# Engineering a minibinder interface, side chain by side chain

The target is a stress responsive alpha-beta barrel domain protein from Sebaldella.

Target sequence: MIVHIVFFKLKNYPVGIKELKENIAALKDKIKEIREFQVGEDFSREDRSYDLALYSAFDTKEDLESYAINKDHLEVINNYVKVYCDHTKVVDFEK

Starting minibinder: NEEEEREKKMRDLIFALVQAIRWEKAGDDYYPSSRRVARIVARRMRAMPGGRRALRATLRAMQ

Predicted starting complex, target first:
């Protein structure tokens, strides 16, 4: 099983975080390859903290690739991630 | 039917390729990277009937 974790840092927290969280979370029902999908807002609010995190899981690396190029996913990136986020960090690992 | 599903798959691949090229041209730093998206899409297109022709046509149209 492949785990895909993303941390999001907003340009101007909290501008757009609700829209970002909701539209990322909605991908679970739109992309068949997703096995697990959890989105959460950071509550610690320290200087080192990111603002939002995604935990996701897929059966195979091929399924993660299908997610990566999926039209609904790309639209969320273009309409919400690129609009509200300063940058992201990613870890992909096998469990 | 299978033909409609293959046509939809090709349209979705072309959409992803066009998006990746647009991001690359704009110099956008985003996730996943434009190069990663383009690489995945090109590989999948080349594995489909008519896919190499569609890939070349898309790259030509976007130059």
């Amino acid at each position: 099983m492949i785990v895909h974790i993303v941390f999001f840092k907003l340009k101007n927290y909290p501008v757009g975080i609700k829209e970002l969280k909701e539209n990322i979370a909605a991908l679970k029902d739109k992309i068949k390859e997703i096995r697990e999908f959890q989105v959460g807002e950071d509550f610690s609010r320290e200087d080192r903290s990111y603002d939002l995190a995604l935990y996701s899981a897929f059966d195979t690396k091929e399924d993660l690739e299908s997610y990566a190029i999926n039209k609904d996913h790309l639209e969320v990136i273009n309409n919400y991630v690129k609009v509200y986020c300063d940058h992201t960090k990613v870890v992909d690992f096998e469990k | 039917n299978e033909e409609e599903e293959r046509e939809k798959k090709m349209r979705d691949l072309i959409f992803a390729l066009v998006q990746a090229i647009r991001w690359e041209k704009a110099g956008d730093d985003y996730y996943p990277s434009s190069r990663r998206v383009a690489r995945i899409v090109a590989r999948r297109m080349r594995a489909m009937p008519g896919g190499r022709r569609a890939l070349r046509a898309t790259l030509r149209a976007m130059q």

All structures and binding changes described here are computational predictions, not experimental observations.

## The helices facing target Ile69

The first variant combines Ala16→Met, Arg36→Met and Ile40→Ala in the binder and scores far below the starting design. Originally, Ala16 grazes target Ile69 and Leu74, Arg36 makes only glancing contacts, and Ile40 rests on target Glu65 and Ile69. The variant cannot be placed reliably on the target, so contacts cannot explain the loss.

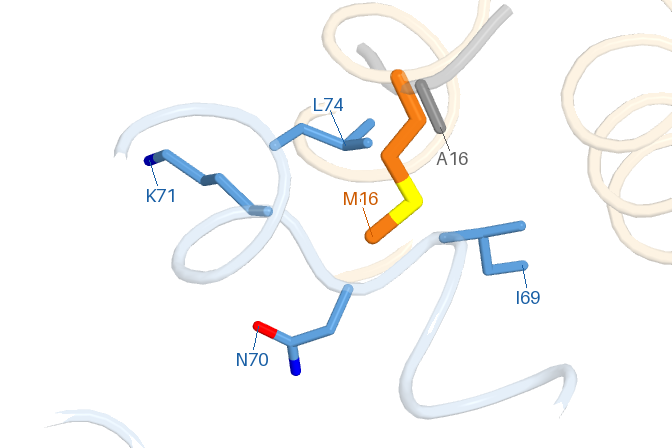
Ala16→Met near target Ile69 and Leu74, with the old side chain gray, the new one orange and target residues blue. Throughout, dashed lines are the polar contacts of just the one model drawn; some don't hold up in repeat predictions, and the text doesn't count them.

Ile40→Leu alone is predicted to weaken binding. Leucine keeps the contacts with target Glu65 and Ile69, and binder Phe15 even gains one with target Glu75. Isoleucine's branching may fit better, but the contacts reveal no cause.

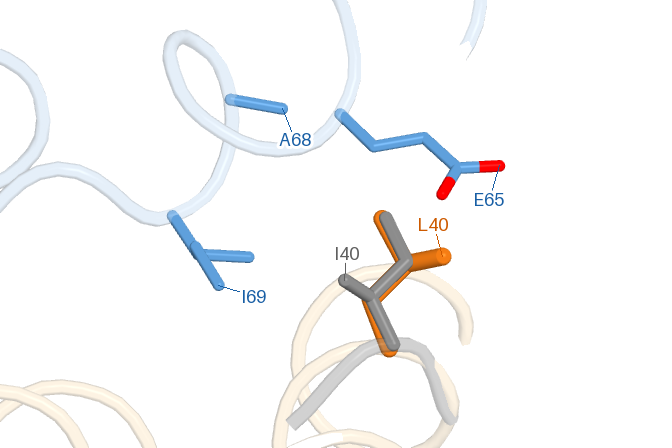
Ile40→Leu beside target Glu65, Ala68 and Ile69.

With Asp12→Glu, Arg36→Ile and Val41→Ile, the design is expected to be a much weaker binder. Ile41 meets target Ile69 as valine does, while position 12 loses a marginal contact with target Lys71, and position 36 those with target Leu64, Glu65 and Ala68. Such small differences hardly account for the drop.

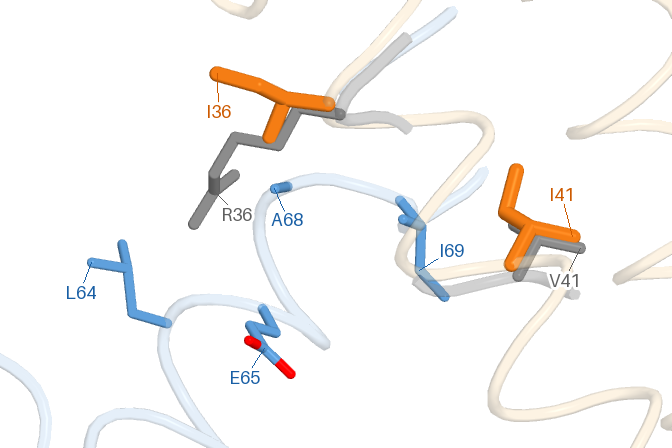
Val41→Ile and Arg36→Ile with target Leu64, Glu65, Ala68 and Ile69.

A variant carrying Tyr30→Glu, Ile40→Gln and Arg43→Lys scores below the starting design, which remains the running best. Position 30 leaves target Lys82 for His87 and a hydrogen bond to the Thr88 backbone. Gln40 loses target Ile69, and Lys43 lacks arginine's salt bridge to target Glu65. These losses plausibly outweigh the new bond.

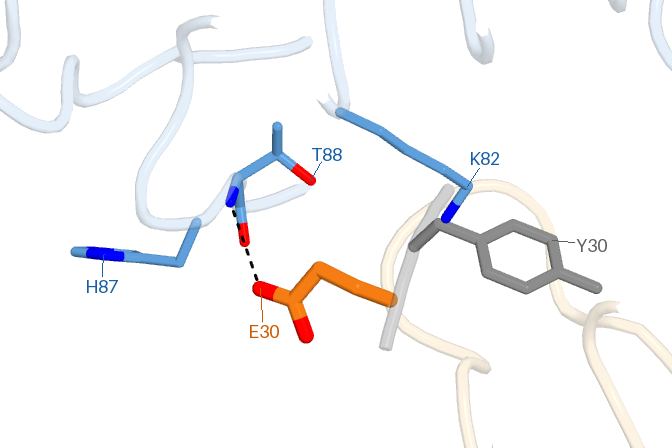
Tyr30→Glu with target Lys82, His87 and Thr88.

## The first helix and the loop

Together, Phe15→Trp, Glu24→Ile and Tyr31→Ala are predicted to strengthen binding, and all three enter the running best. The larger ring of Trp15 keeps target Lys71 and Leu74 and adds Glu75, while position 24 stays off the interface. Ala31 gives up tyrosine's contacts with target His4, Val6 and Val90, including a hydrogen bond, and binder Tyr30 gains target Val81. Broader packing on the target's helical surface may compensate, though no single replacement can be credited.

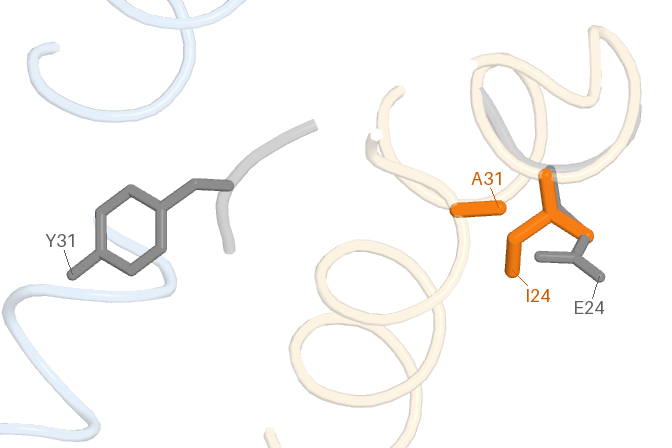
Tyr31→Ala and Glu24→Ile, with the old binder laid onto the new pose and no target residue near enough to draw.

The single replacement Ala16→Glu is predicted to weaken binding sharply. Where alanine just brushes target Ile69 and Leu74, glutamate presses against Ile69, and binder Trp15 loses target Glu75. A larger, charged side chain probably suits this tight, nonpolar spot poorly, since burying a carboxylate means stripping away its water.

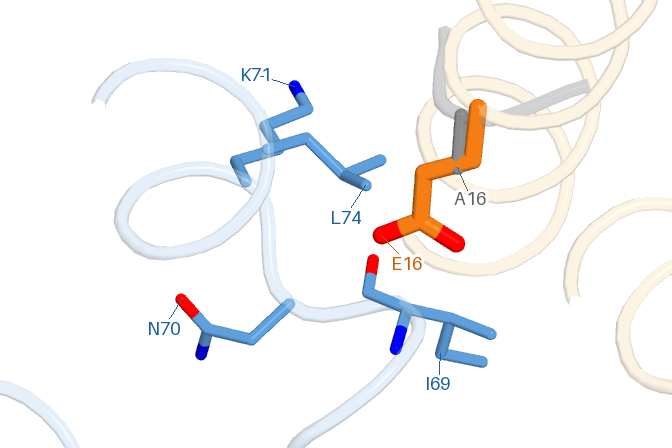
Ala16→Glu among target Ile69, Asn70, Lys71 and Leu74.

Combining Ala16→Val, Trp23→Gln and Val41→Tyr gives a variant that scores far below the running best. No dependable bound structure emerges. Beforehand, Trp23 spans target Leu74, Ile77, Asn78 and Lys82, a surface glutamine is unlikely to cover. Enlarging positions 16 and 41 may also crowd target Ile69.

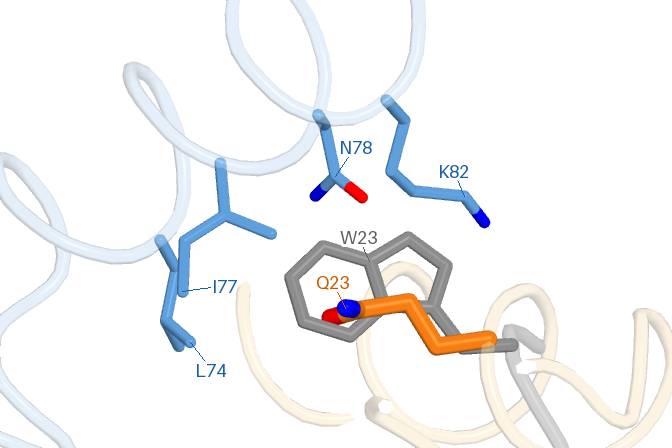
Trp23→Gln with target Leu74, Ile77, Asn78 and Lys82.

The variant with Lys8→Arg, Pro32→Val and Ser34→Gly is expected to be a stronger binder and becomes the running best. None of these positions touches the target consistently, before or after, so contacts leave the gain unexplained. Removing proline and adding glycine might let the loop settle differently.

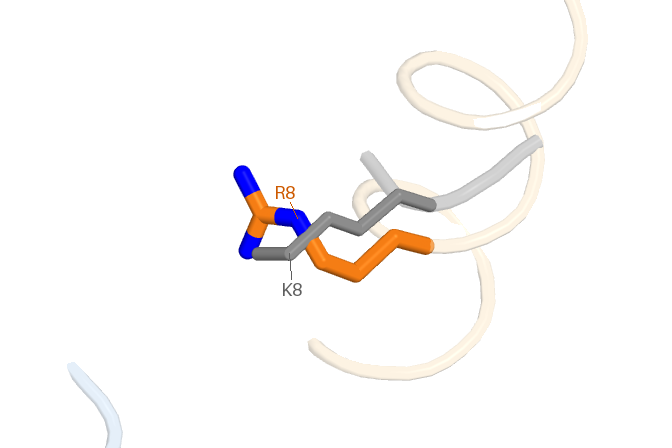
Lys8→Arg, with no target residue close enough to show.

Tyr30→Val scores above the running best and is carried forward. Tyrosine lies against target Ile77, Val81 and Lys82; valine keeps only Lys82 but adds a hydrogen bond to it from its own backbone. Binder Ala31 now covers target Ile77 and Val81, and binder Asp28 packs against target Lys82. The smaller side chain seems to let its neighbours draw closer.

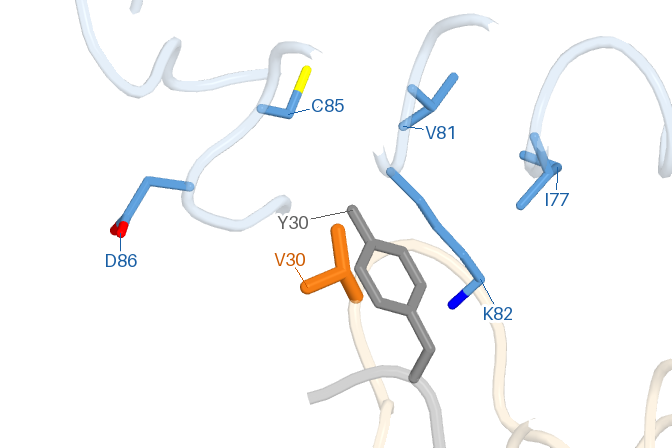
Tyr30→Val beside target Ile77, Val81 and Lys82.

Introducing Ala16→Glu, Asp28→Thr and Ala31→Gln is predicted to weaken binding greatly. Glu16 puts charge against target Ile69 and Leu74. Target Lys82 loses both its salt bridge to position 28 and its hydrogen bond to binder Val30, while Gln31 trades target Ile77 and Val81 for Val6 and Thr88. Glu16 is damaging alone, so the cost of the other two is uncertain.

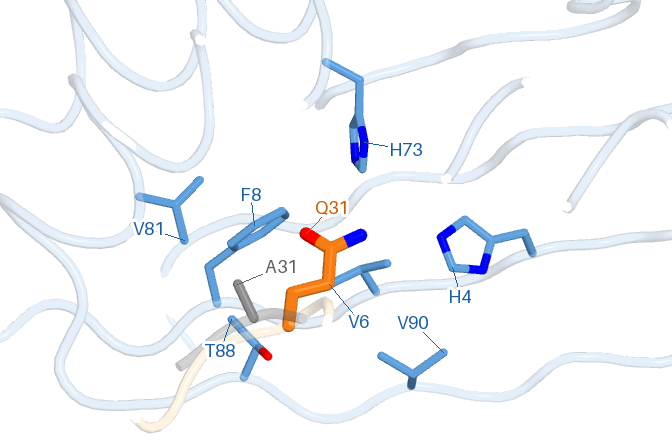
Ala31→Gln with target residues including Val6, Val81 and Thr88.

Asp12→Glu, Asp28→Glu and Val30→Arg yield what is expected to be a far weaker binder. Neither glutamate holds a lasting contact, so retaining the charge at position 28 does not preserve its salt bridge here. Arg30 touches target Lys82 without the backbone hydrogen bond, and binder Ala31 leaves target Ile77 and Val81. Repulsion between arginine and lysine may contribute.

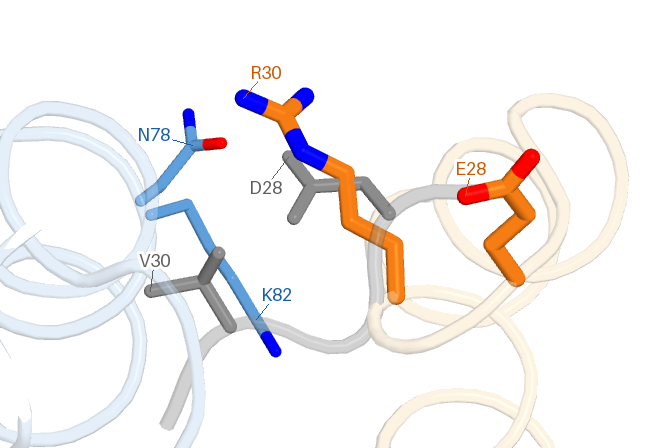
Val30→Arg and Asp28→Glu near target Asn78 and Lys82, with the old binder laid onto the new pose.

## The second helix and the loop

A variant bearing Gln19→Gly, Asp28→Gln and Arg44→Ala scores far below the running best. Its placement is uncertain, but each original side chain makes a polar link: Gln19 to target Asn78, Asp28 to target Lys82, and Arg44 to target Glu62 and Ser66. Removing all three probably loosens both helices and the loop.

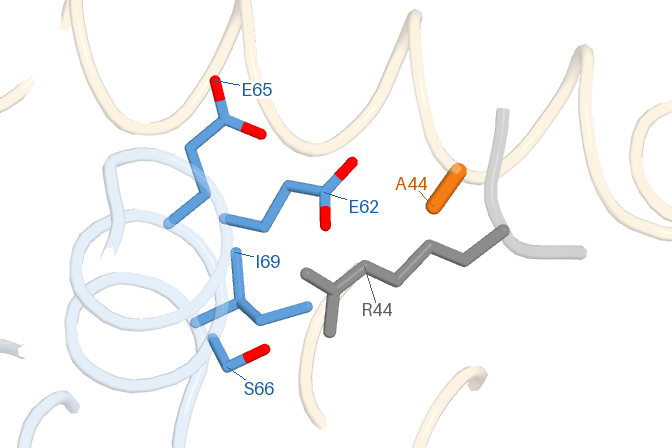
Arg44→Ala with target Glu62, Ser66 and Ile69.

By itself, Arg44→Leu is predicted to weaken binding severely. Arginine forms a salt bridge with target Glu62, hydrogen bonds to that residue's backbone and to target Ser66, and lies along target Ile69. Leucine merely grazes Ile69. The site appears to need arginine's combination of reach, charge and hydrogen bond donors.

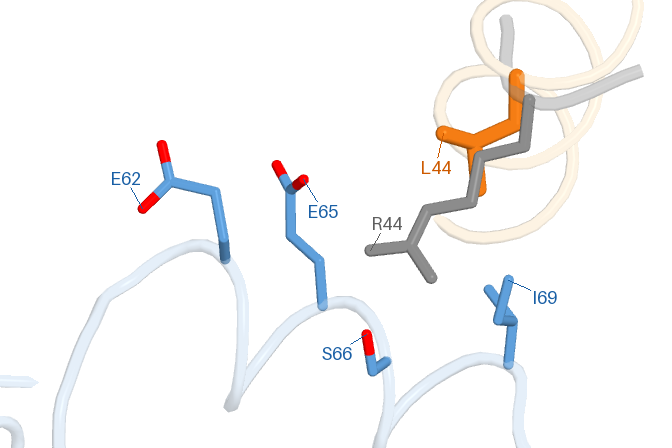
Arg44→Leu facing target Glu62, Ser66 and Ile69.

With Asp28→Trp, Val30→Tyr and Arg43→Tyr, the design is expected to be a weaker binder. Trp28 still touches target Lys82, but the salt bridges to target Lys82 and Glu65 disappear. Tyr30 only skims target Asp86, His87 and Thr88, and binder Ala31 exchanges its nonpolar packing for a backbone hydrogen bond to Thr88. Aromatic bulk seems a poor substitute for the lost polar links.

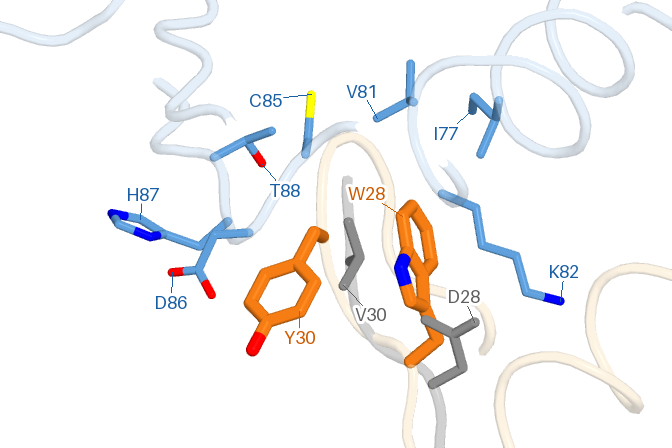
Val30→Tyr and Asp28→Trp near target Lys82, Asp86, His87 and Thr88.

The combination of Asp12→Trp, Arg43→Met and Arg44→Phe scores far below the running best. The model finds no convincing bound arrangement. Losing both arginines removes the partners of target Glu62 and Glu65, a likely cause, although tryptophan near target Lys71 could also matter.

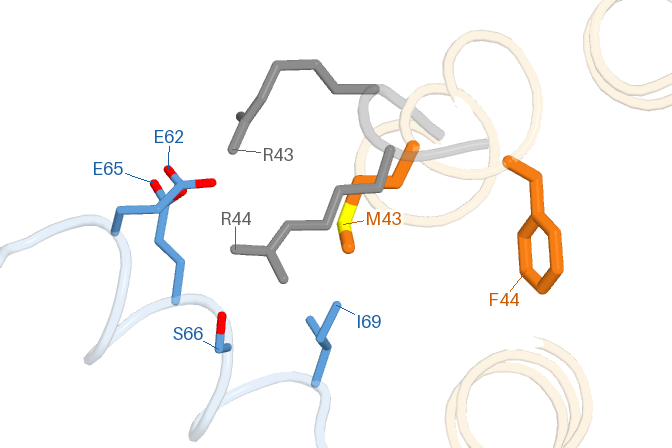
Arg44→Phe and Arg43→Met near target Glu62 and Glu65, with the variant laid onto the earlier design's pose.

Ala31→Asp, Val32→Ala and Arg44→Leu are together predicted to weaken binding greatly. The binder shifts: positions 31 and 32 both leave target Ile77, Asp31 hydrogen bonds to target Thr88, and binder Gln19 loses its bond to target Asn78. Leu44 again lacks arginine's polar network, which could be enough to explain the result.

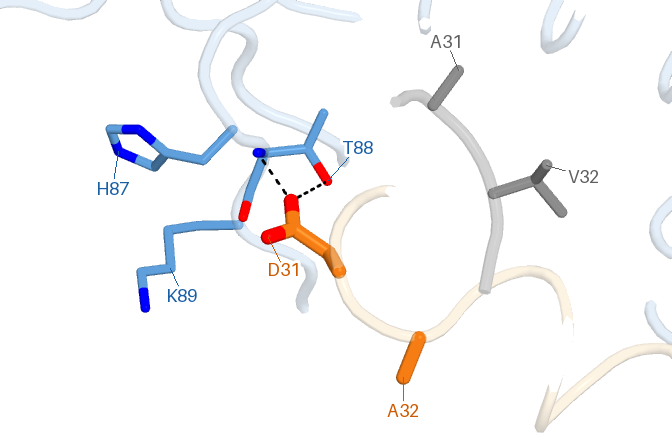
Ala31→Asp and Val32→Ala near target His87, Thr88 and Lys89, with the old binder laid onto the new pose.

## The surface around target Ile77

Val32→Pro is predicted to leave binding about unchanged, and the running best keeps valine. Proline retains target Ile77 and adds His73, while binder Asp29 forms a backbone hydrogen bond with target Thr88. However, binder Val30 loses its hydrogen bond and binder Ala31 its packing, so gains and losses apparently cancel.

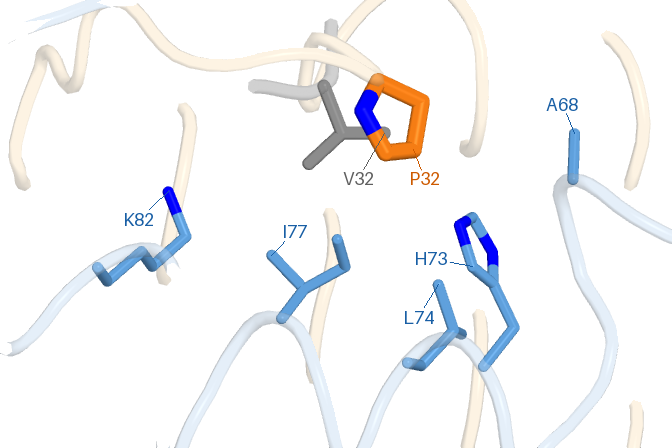
Val32→Pro with target His73, Leu74 and Ile77.

The Trp23→Phe variant scores below the running best. Phenylalanine still touches target Asn78 and Lys82 but misses Leu74 and Ile77, and it has no ring NH to donate a hydrogen bond to Asn78. Binder Val30 also loses target Lys82. Both the breadth and the polarity of tryptophan probably count.

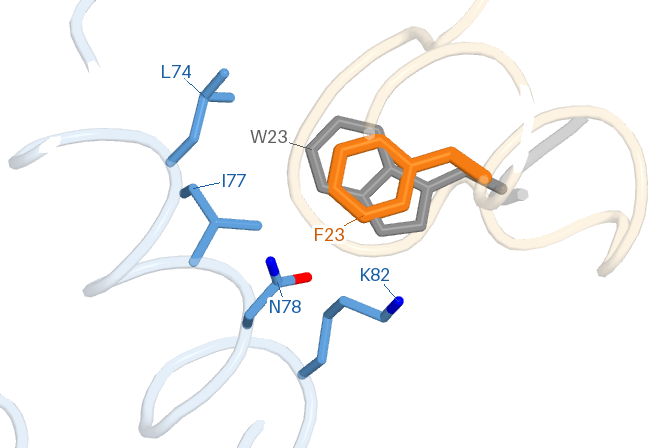
Trp23→Phe against target Leu74, Ile77, Asn78 and Lys82.

## The interface as a whole

The best design overall carries Lys8→Arg, Phe15→Trp, Glu24→Ile, Tyr30→Val, Tyr31→Ala, Pro32→Val and Ser34→Gly, and is expected to be a far stronger binder than the starting design.

Final sequence: NEEEERERKMRDLIWALVQAIRWIKAGDDVAVSGRRVARIVARRMRAMPGGRRALRATLRAMQ

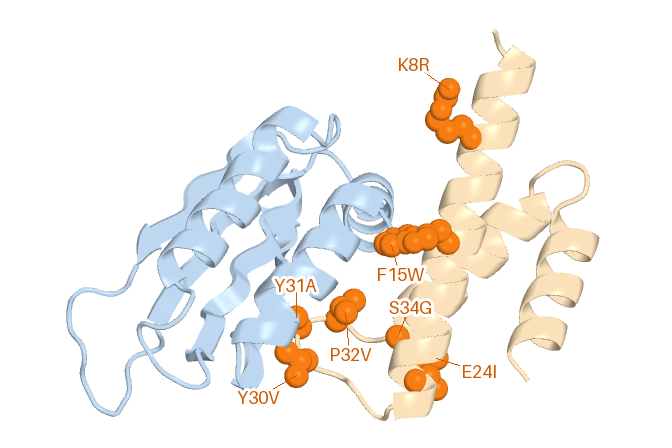
The final complex, with the target pale blue, the binder pale orange and side chains that differ from the start as orange spheres.

On the binder's first helix, the predictions favor broad aromatic side chains. Trp23 covers target Leu74 and Ile77 and joins binder Gln19 in hydrogen bonding to target Asn78. Trp15 spans target Lys71, Leu74 and Glu75, though its benefit is not tested alone. Position 16 appears best left as alanine, since every variant enlarging it scores far lower.

In the loop, they favor Asp28 paired with target Lys82, and compact nonpolar residues over target Ile77, Val81 and Lys82: valine at 30, alanine at 31, and valine or proline at 32. On the second helix, they favor Ile40 and Val41 against target Ile69, Arg43 opposite target Glu65, and especially Arg44 bridging target Glu62 and Ser66.

The predictions argue against bulk or charge at position 16, a smaller side chain at 23, nonpolar replacements at 44, and giving up the loop's hold on target Lys82 for contacts with the strand around target Thr88.